Designing a minibinder against a Helicobacter HIT family hydrolase

This site on a HIT family hydrolase from Helicobacter mixes aromatic and aliphatic side chains with charged groups and exposed loop backbone. The chemical problem is to cover the oily patches while finding partners for polar groups that lose their water. Every structure and binding effect described here comes from computational prediction, not from measurement.

Target sequence: MDILYGPWREAYFTSECSECVFCDIVNSPLNDEINKVVFRNNDLFIVMNKYPYTPGHILIIPNMHIDSPEKLPKDIWLNMCSIAQDSMNILYEYGASGINMGMNIKSAAGAGIPKHLHLHLLPRWNGDTNFITTIGNTRSYGVNFDDIYKRIKILANKYLSTTKNTP

Starting binder, a helical protein of 76 residues: GEELVEKLYAVLGQLSESELGKVMNDQRGFNLKARLLDIANEMDETEATPEEEKEYEKEFDYYLEEFKKQIEKVLN

Computed backbone of the complex, before any changes:
Amino acid sequence: MDILYGPWREAYFTSECSECVFCDIVNSPLNDEINKVVFRNNDLFIVMNKYPYTPGHILIIPNMHIDSPEKLPKDIWLNMCSIAQDSMNILYEYGASGINMGMNIKSAAGAGIPKHLHLHLLPRWNGDTNFITTIGNTRSYGVNFDDIYKRIKILANKYLSTTKNTP
Amino acid sequence: GEELVEKLYAVLGQLSESELGKVMNDQRGFNLKARLLDIANEMDETEATPEEEKEYEKEFDYYLEEFKKQIEKVLN
């Protein structure tokens, strides 16, 4: 039940991952549906946030257990940026009017899991007309977390499955 | 963390659609909501001990009071 060590790209890691929820997801691809992973490749994965700030809030997370971006190999960082760019299509087709993108790097910047960096992509609506989704309207939000996941995963397959890993 | 999230939604549920829109367009109000949700996420992800759970709850309650104050400021 503790953190499992998985196949890591050797050059990416500067320390062993001992206990980390994101490392557990990397090492457990058979649990992707349970863990709400919408996309995965050799460098990174995308997961839906359990308590999202808005519906469709996703996290882009490198497979490496790294707490700051300058510690990533440049090719992995560039791959994260490329995937984030393509992921805008997911959120706009989902219905976003705008998108916040950003990282909180380490605890001083407010990171909730400061030992493993994660990039937030956060869909927004004008005046956040998602009142229904934040108040738990049973038709559109409170009972539909799995439905949101299914929609986001379908869109991820559409927009990211045509994007290949680049060496 | 679900119990904490229920507290937050009880506060938001007291707002009209127009009021909620104003609060969510206010950057500090949005950031306080996001912080509250982060605390709930972290509590679930770390399998906290009972002592750690009390610390998460204390931090959540502090920011929930700050959020209520910000709501009043925005709607004032």
């Amino acid at each position: 039940m503790d953190i499992l060590y998985g196949p890591w790209r050797e050059a990416y890691f500067t320390s062993e991952c001992s206990e980390c929820v994101f490392c557990d997801i990397v090492n457990s691809p058979l649990n992707d549906e349970i863990n709400k992973v919408v996309f995965r490749n050799n460098d990174l994965f995308i997961v839906m946030n359990k308590y999202p700030y808005t519906p469709g809030h996703i996290l882009i997370i490198p497979n490496m257990h790294i707490d700051s971006p300058e510690k990533l190999p440049k090719d992995i960082w560039l791959n994260m940026c490329s995937i984030a760019q393509d992921s805008m299509n997911i959120l706009y087709e989902y219905g976003a009017s705008g998108i916040n993108m950003g990282m909180n790097i380490k605890s001083a910047a407010g990171a909730g899991i400061p030992k493993h960096l994660h990039l937030h992509l956060l869909p927004r609506w004008n005046g956040d007309t998602n009142f229904i989704t934040t108040i738990g309207n049973t038709r559109s939000y409170g009972v539909n977390f799995d439905d949101i996941y299914k929609r986001i995963k379908i869109l991820a397959n559409k927009y990211l499955s045509t994007t290949k890993n680049t060496p | 963390g679900e119990e904490l999230v229920e507290k937050l939604y009880a506060v938001l549920g007291q707002l009209s659609e127009s009021e909620l829109g104003k609060v969510m367009n206010d950057q500090r109000g949005f950031n306080l909501k996001a912080r509250l949700l982060d605390i709930a996420n972290e509590m679930d992800e770390t399998e906290a001990t009972p002592e750690e759970e009390k610390e998460y709850e204390k931090e959540f309650d502090y920011y929930l009071e700050e959020f209520k104050k910000q709501i009043e400021k925005v709607l004032n």

Each mutant is made from, and compared with, the best design so far, called the incumbent. All substitutions are in the binder.

Q: What does threonine in place of Asn41, in helix 3, do?

A: It is predicted to diminish binding. Asn41 hydrogen-bonds to target Asn49 and the backbone of target Tyr51, and rests against that tyrosine. The shorter threonine may be unable to do all this, but the mutant has no reliable modelled position to confirm it. The starting design stays.

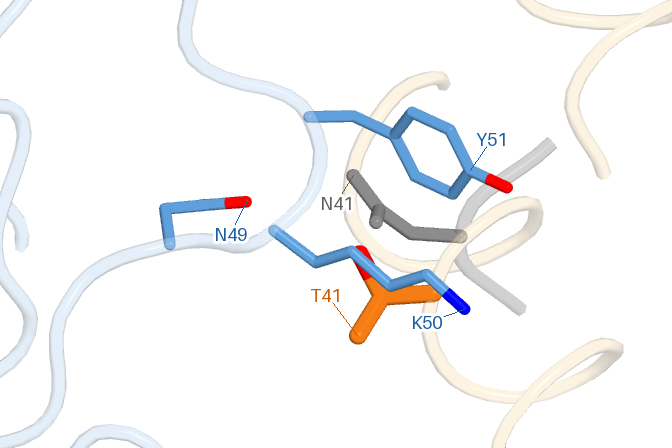
Threonine in place of Asn41 near target Asn49, Lys50 and Tyr51, with the old side chain gray, the new one orange and target residues blue. Only one of the repeated predictions is pictured each time, with dashes for its possible hydrogen bonds; only those that persist from model to model count as bonds in the text.

Q: What about glutamate in place of Gly13, in helix 1?

A: Predicted binding is about the same, so glycine remains. Neither residue touches the target consistently. The binder shifts and its Met24 loses a backbone hydrogen bond to target Arg124, apparently at little cost.

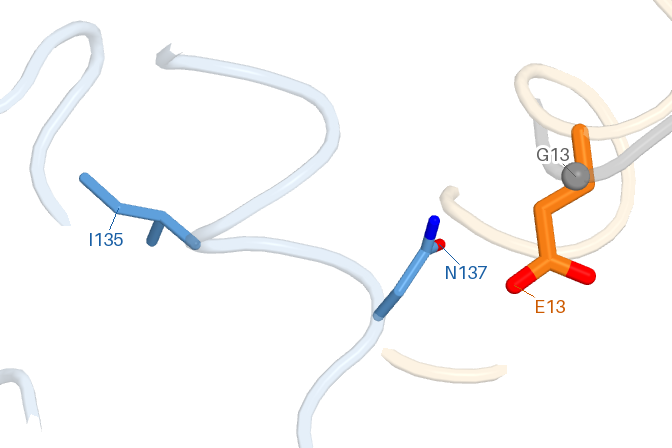
Glutamate in place of Gly13, with target Ile135 and Asn137.

Q: How does tryptophan in place of Glu45, in helix 3, fare?

A: Predicted binding is essentially unchanged, and the substitution is not kept. Glu45 lies against target Val21 and Ile113. The large indole also reaches target Phe22 and Leu59 as the binder shifts, but the wider contact brings no evident gain.

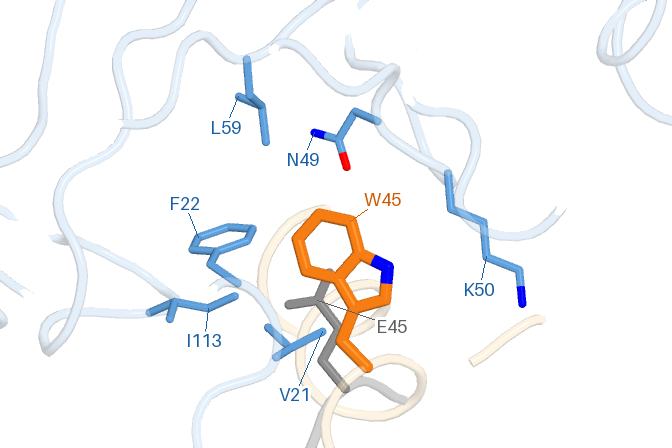
Tryptophan in place of Glu45, with target Val21, Phe22, Leu59 and Ile113.

Q: What follows from tyrosine in place of Glu47, in the loop after helix 3?

A: It is predicted to boost binding, and this mutant becomes the incumbent. Glu47 has no lasting partner, whereas tyrosine lies against target Val21 and Asp24 and hydrogen-bonds to the latter. A ring bearing a hydroxyl plausibly suits this partly oily, partly acidic patch better than a carboxylate. The binder also shifts, and its Met24 meets target Phe131.

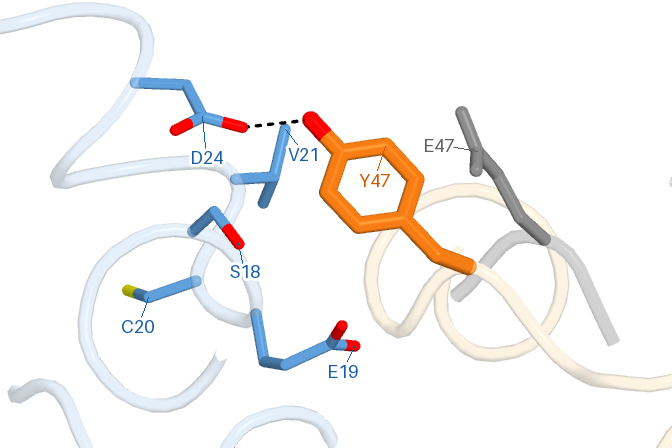
Tyrosine in place of Glu47, with target Glu19, Val21 and Asp24.

Q: What happens with valine in place of Gly21 in helix 2, threonine in place of Asn41 and tryptophan in place of Glu45?

A: Predicted binding is much stronger, and all three carry forward. Binder Val21 rests on target Thr129, which glycine only grazes. Thr41 keeps the hydrogen bond to the backbone of target Tyr51 but gives up target Asn49. Trp45 extends beyond glutamate's contacts to cover target Val21, Phe22, Asn49, Lys50, Leu59 and Ile113.

Neither Thr41 nor Trp45 helps alone in the starting design, so perhaps the compact threonine makes room for the indole. Binder Val21 and the presence of Tyr47 may also matter, and no single substitution can take the credit.

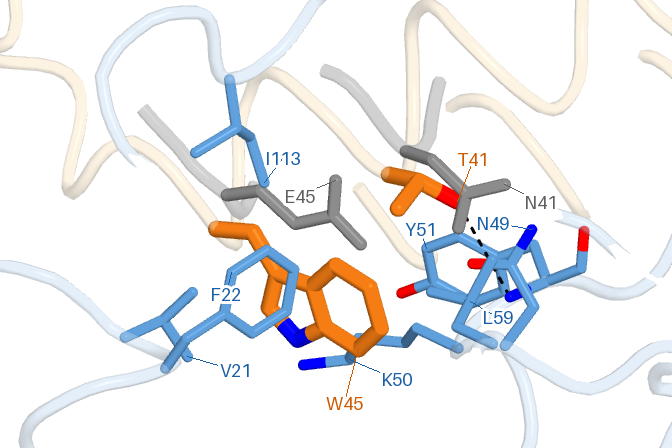
Tryptophan in place of Glu45 and threonine in place of Asn41, with target Phe22, Asn49, Lys50 and Tyr51.

Q: What about leucine in place of Gly13, leucine in place of Phe30 in helix 3, and asparagine in place of Tyr47?

A: Predicted binding is much weaker, and the incumbent stands. Phe30 covers target Thr54, Leu122 and Arg124, while Tyr47 meets target Glu19, Val21 and Asp24. Losing both rings is a plausible cause, but the mutant cannot be placed with confidence and the three effects cannot be separated.

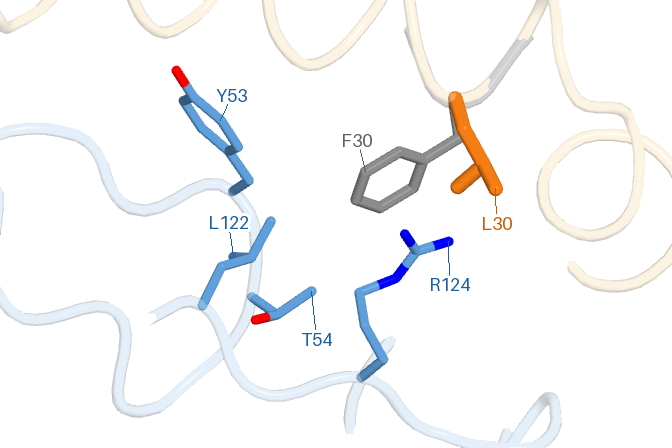
Leucine in place of Phe30, overlaid on the incumbent's pose, with target Tyr53, Thr54, Leu122 and Arg124.

Q: What does valine in place of Glu2, in helix 1, do?

A: It leaves predicted binding about level, and Glu2 stays. The backbone hydrogen bond to target Tyr51 survives, as it needs no particular side chain. Valine adds contact with that tyrosine without clear benefit.

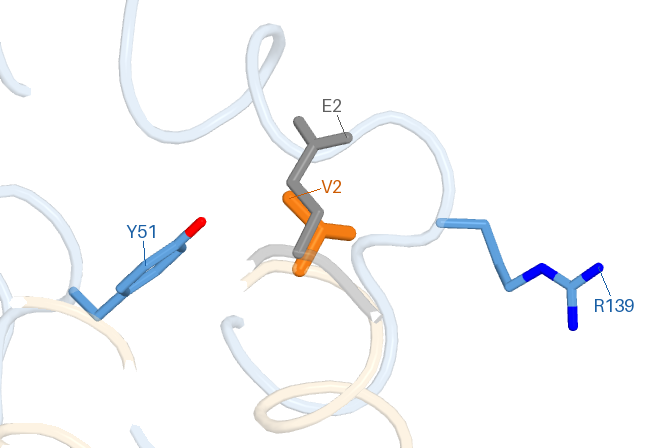
Valine in place of Glu2, with target Tyr51 and Arg139.

Q: What comes of glutamate in place of Tyr9 in helix 1, with valine in place of Ala40 and glutamine in place of Thr41 in helix 3?

A: The set is predicted to diminish binding greatly and is dropped. Position 9 trades contact with target Ile135 for target Thr138 and Arg139, forming a salt bridge with the arginine. Val40 still touches target Tyr51, and Gln41 hydrogen-bonds to the target backbone at Lys50 and Tyr51.

However, binder Glu2 loses its bond to target Tyr51, and binder Asp44 and Trp45 lose contact with target Lys50 and Asn49, respectively. Larger residues at 40 and 41 may disturb the fit around this loop.

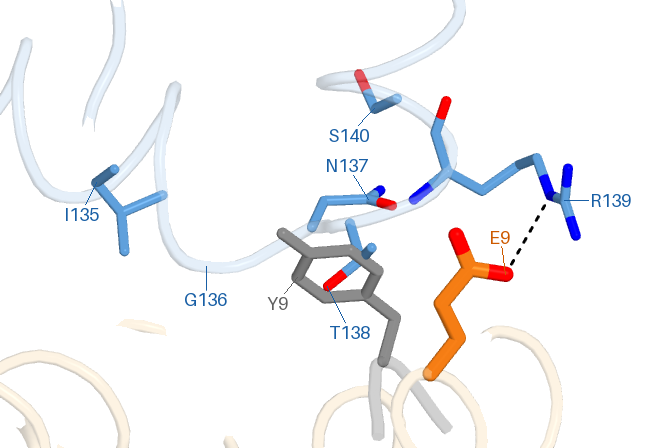
Glutamate in place of Tyr9, with target Ile135, Thr138 and Arg139.

Q: How do alanine in place of Gly13, arginine in place of Lys33 in helix 3, and arginine in place of Tyr47 fare together?

A: Predicted binding is weaker, so none is kept. Ala13 finds no steady partner. Arg33 gains a hydrogen bond to the backbone of target Tyr53 and touches target Ile135. Arg47 forms a salt bridge with target Asp24 but lacks tyrosine's contacts with target Glu19 and Val21, a loss that may outweigh the new polar links.

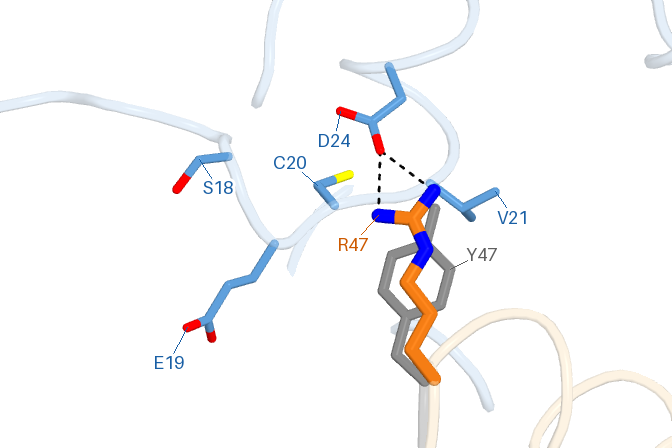
Arginine in place of Tyr47, with target Glu19, Val21 and Asp24.

Q: What about tyrosine in place of Trp45?

A: This is predicted to diminish binding, and Trp45 stays. The smaller ring keeps target Val21, Phe22, Lys50 and Ile113 but misses Asn49 and Leu59. The binder shifts, and its Thr41 loses the bond to the backbone of target Tyr51. The indole seems to fill this pocket better and steady its neighbours.

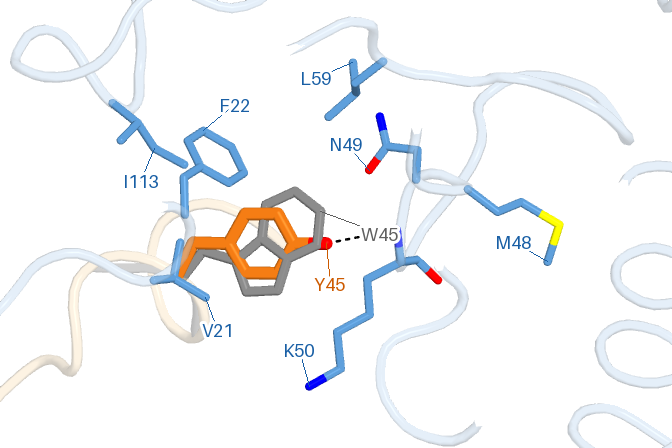
Tyrosine in place of Trp45, with target Phe22, Asn49, Leu59 and Ile113.

Q: What does glutamate in place of Leu20, in helix 2, do?

A: Predicted binding becomes much weaker, and leucine is retained. Leu20 sits against target Ile132, where a carboxylate would probably shed water without compensation. This is an inference, since the mutant's placement is uncertain.

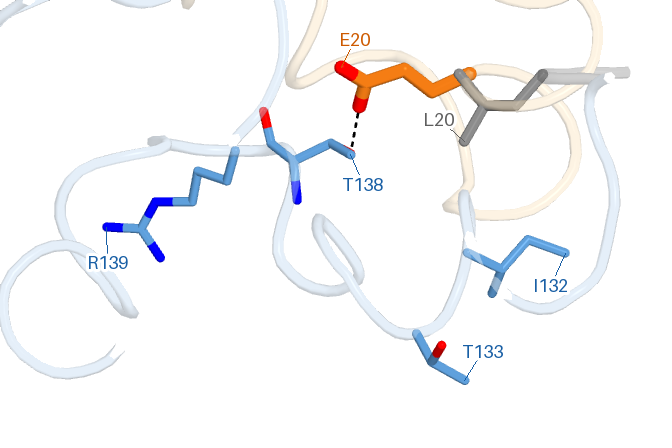
Glutamate in place of Leu20, with target Ile132, Thr133, Thr138 and Arg139.

Q: What happens with phenylalanine in place of Tyr9, asparagine in place of Thr41 and glutamate in place of Trp45?

A: They are predicted to diminish binding sharply, and the incumbent holds. Phe9 only brushes target Ile135, on which Tyr9 rests. Asn41 recovers its bond to target Asn49. Glu45 makes a backbone hydrogen bond with target Val21 and touches target Phe22, but leaves most of tryptophan's pocket uncovered. That is a likely cause, though it is not isolated here.

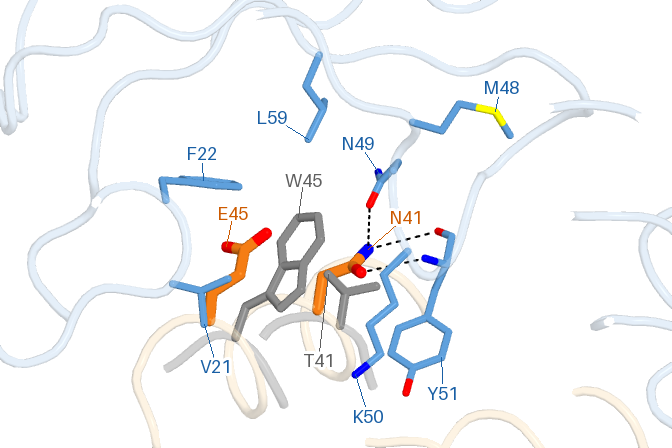
Glutamate in place of Trp45 and asparagine in place of Thr41, with target Val21, Phe22, Asn49 and Tyr51.

Q: How does serine in place of Thr41 fare?

A: Predicted binding is much weaker, so Thr41 remains. Serine touches target Tyr51 but loses the hydrogen bond to its backbone, and the binder shifts. Both residues carry a hydroxyl, which suggests that in this design threonine's methyl group helps to orient it.

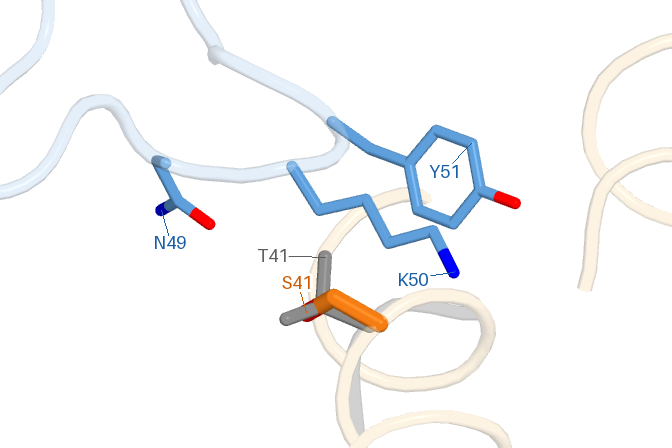
Serine in place of Thr41, with target Asn49, Lys50 and Tyr51.

Q: What about tyrosine in place of Lys33?

A: It is predicted to boost binding, giving a new incumbent. Lys33 scarcely reaches target Tyr53, whereas tyrosine lies against it and hydrogen-bonds to its backbone. Binder Glu2, Val21 and Phe30 also gain contact with target Tyr51, Ile132 and Tyr53, respectively. A rigid ring may seat the binder more snugly than flexible lysine does.

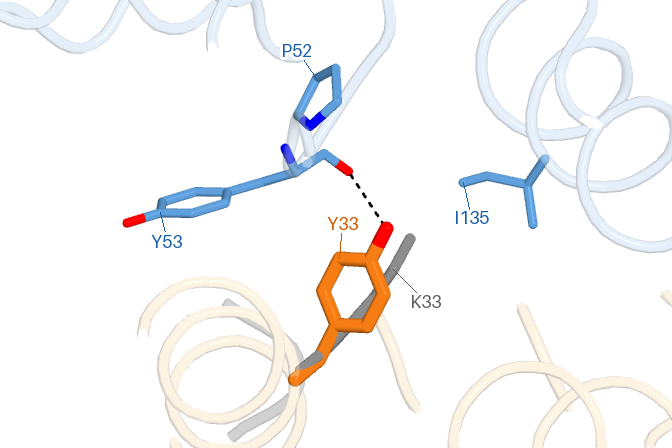
Tyrosine in place of Lys33, with target Pro52, Tyr53 and Ile135.

Q: What does lysine in place of Asp38, in helix 3, do?

A: It is predicted to diminish binding greatly and is discarded. Asp38 touches target Tyr53 and hydrogen-bonds to it. A long, positive lysine cannot accept a hydrogen bond as aspartate can, which may explain the result, although no dependable model of this complex emerges.

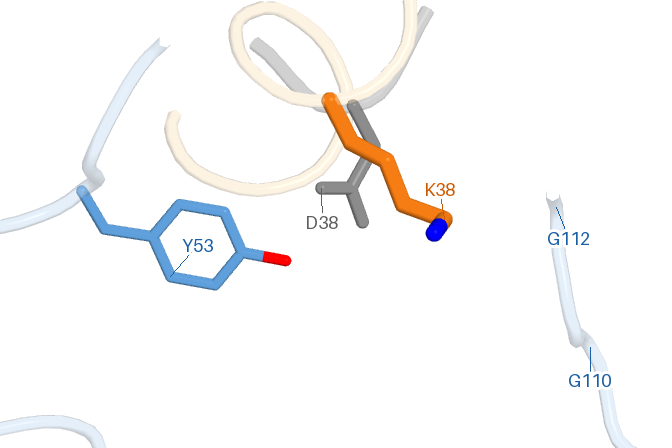
Lysine in place of Asp38, overlaid on the incumbent's pose, with target Tyr53, Gly110 and Gly112.

Q: What follows from arginine in place of Asp44, also in helix 3?

A: Predicted binding is far weaker, and Asp44 stays. The aspartate hydrogen-bonds to target Tyr51 and sits against target Lys50. Arginine would presumably break that bond and bring positive charges together, but how the mutant sits is unresolved.

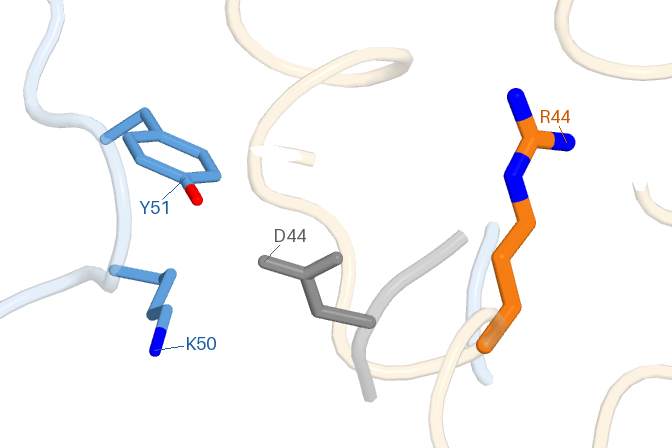
Arginine in place of Asp44, overlaid on the incumbent's pose, with target Lys50 and Tyr51.

Q: What about phenylalanine in place of Leu15, in the loop between helices 1 and 2?

A: Much weaker binding is predicted, and Leu15 is kept. Leucine only grazes target Arg139 and the mutant cannot be reliably positioned, so contacts do not explain the result. The bulkier ring might disturb the binder's own fold.

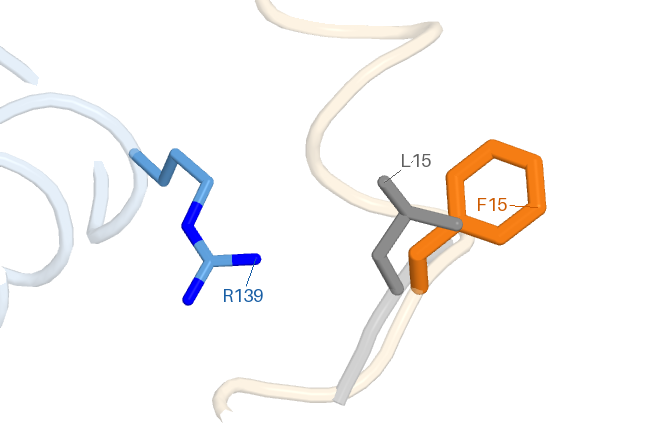
Phenylalanine in place of Leu15, overlaid on the incumbent's pose, with target Arg139.

The best design overall carries Val21, Tyr33, Thr41, Trp45 and Tyr47. Its predicted binding is much stronger than the starting design's, and its interface is modelled with confidence.

Final sequence: GEELVEKLYAVLGQLSESELVKVMNDQRGFNLYARLLDIATEMDWTYATPEEEKEYEKEFDYYLEEFKKQIEKVLN

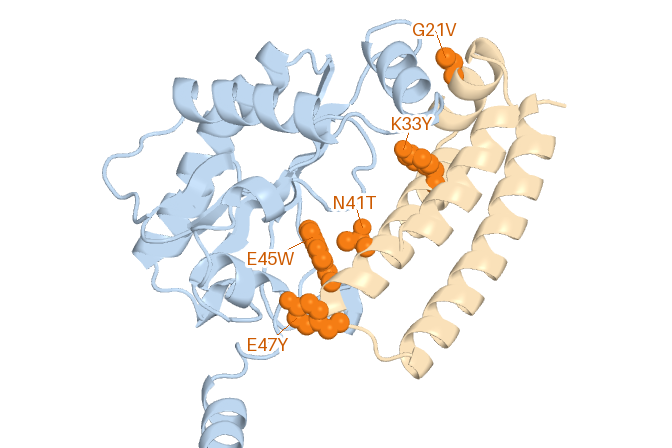
The final complex, with the target pale blue, the binder pale orange and side chains that differ from the start as orange spheres.

The predictions favor a binder that lays helix 3 along the target loop from Asn49 to Thr54. Around target Tyr53, they favor tyrosine at binder position 33, aspartate at 38 and probably phenylalanine at 30. Beside target Lys50 and Tyr51, they favor aspartate at 44 and threonine at 41, accompanied by tryptophan at 45 in the pocket lined by target Phe22, Leu59 and Ile113. The gain from Thr41 and Trp45 appears when they arrive together with binder Val21. At the flanks, binder Tyr47 suits target Val21 and Asp24, and a nonpolar residue at binder position 20 suits target Ile132 and Ile135.

The predictions disfavor positive side chains at binder positions 38 and 44, an acid at 20, serine at 41, a smaller ring at 45 and phenylalanine at 15, while the single substitutions at 2 and 13 matter little. Mutants that gain a salt bridge but give up existing close contacts are predicted to bind more weakly, so each new interaction is best weighed against what it displaces.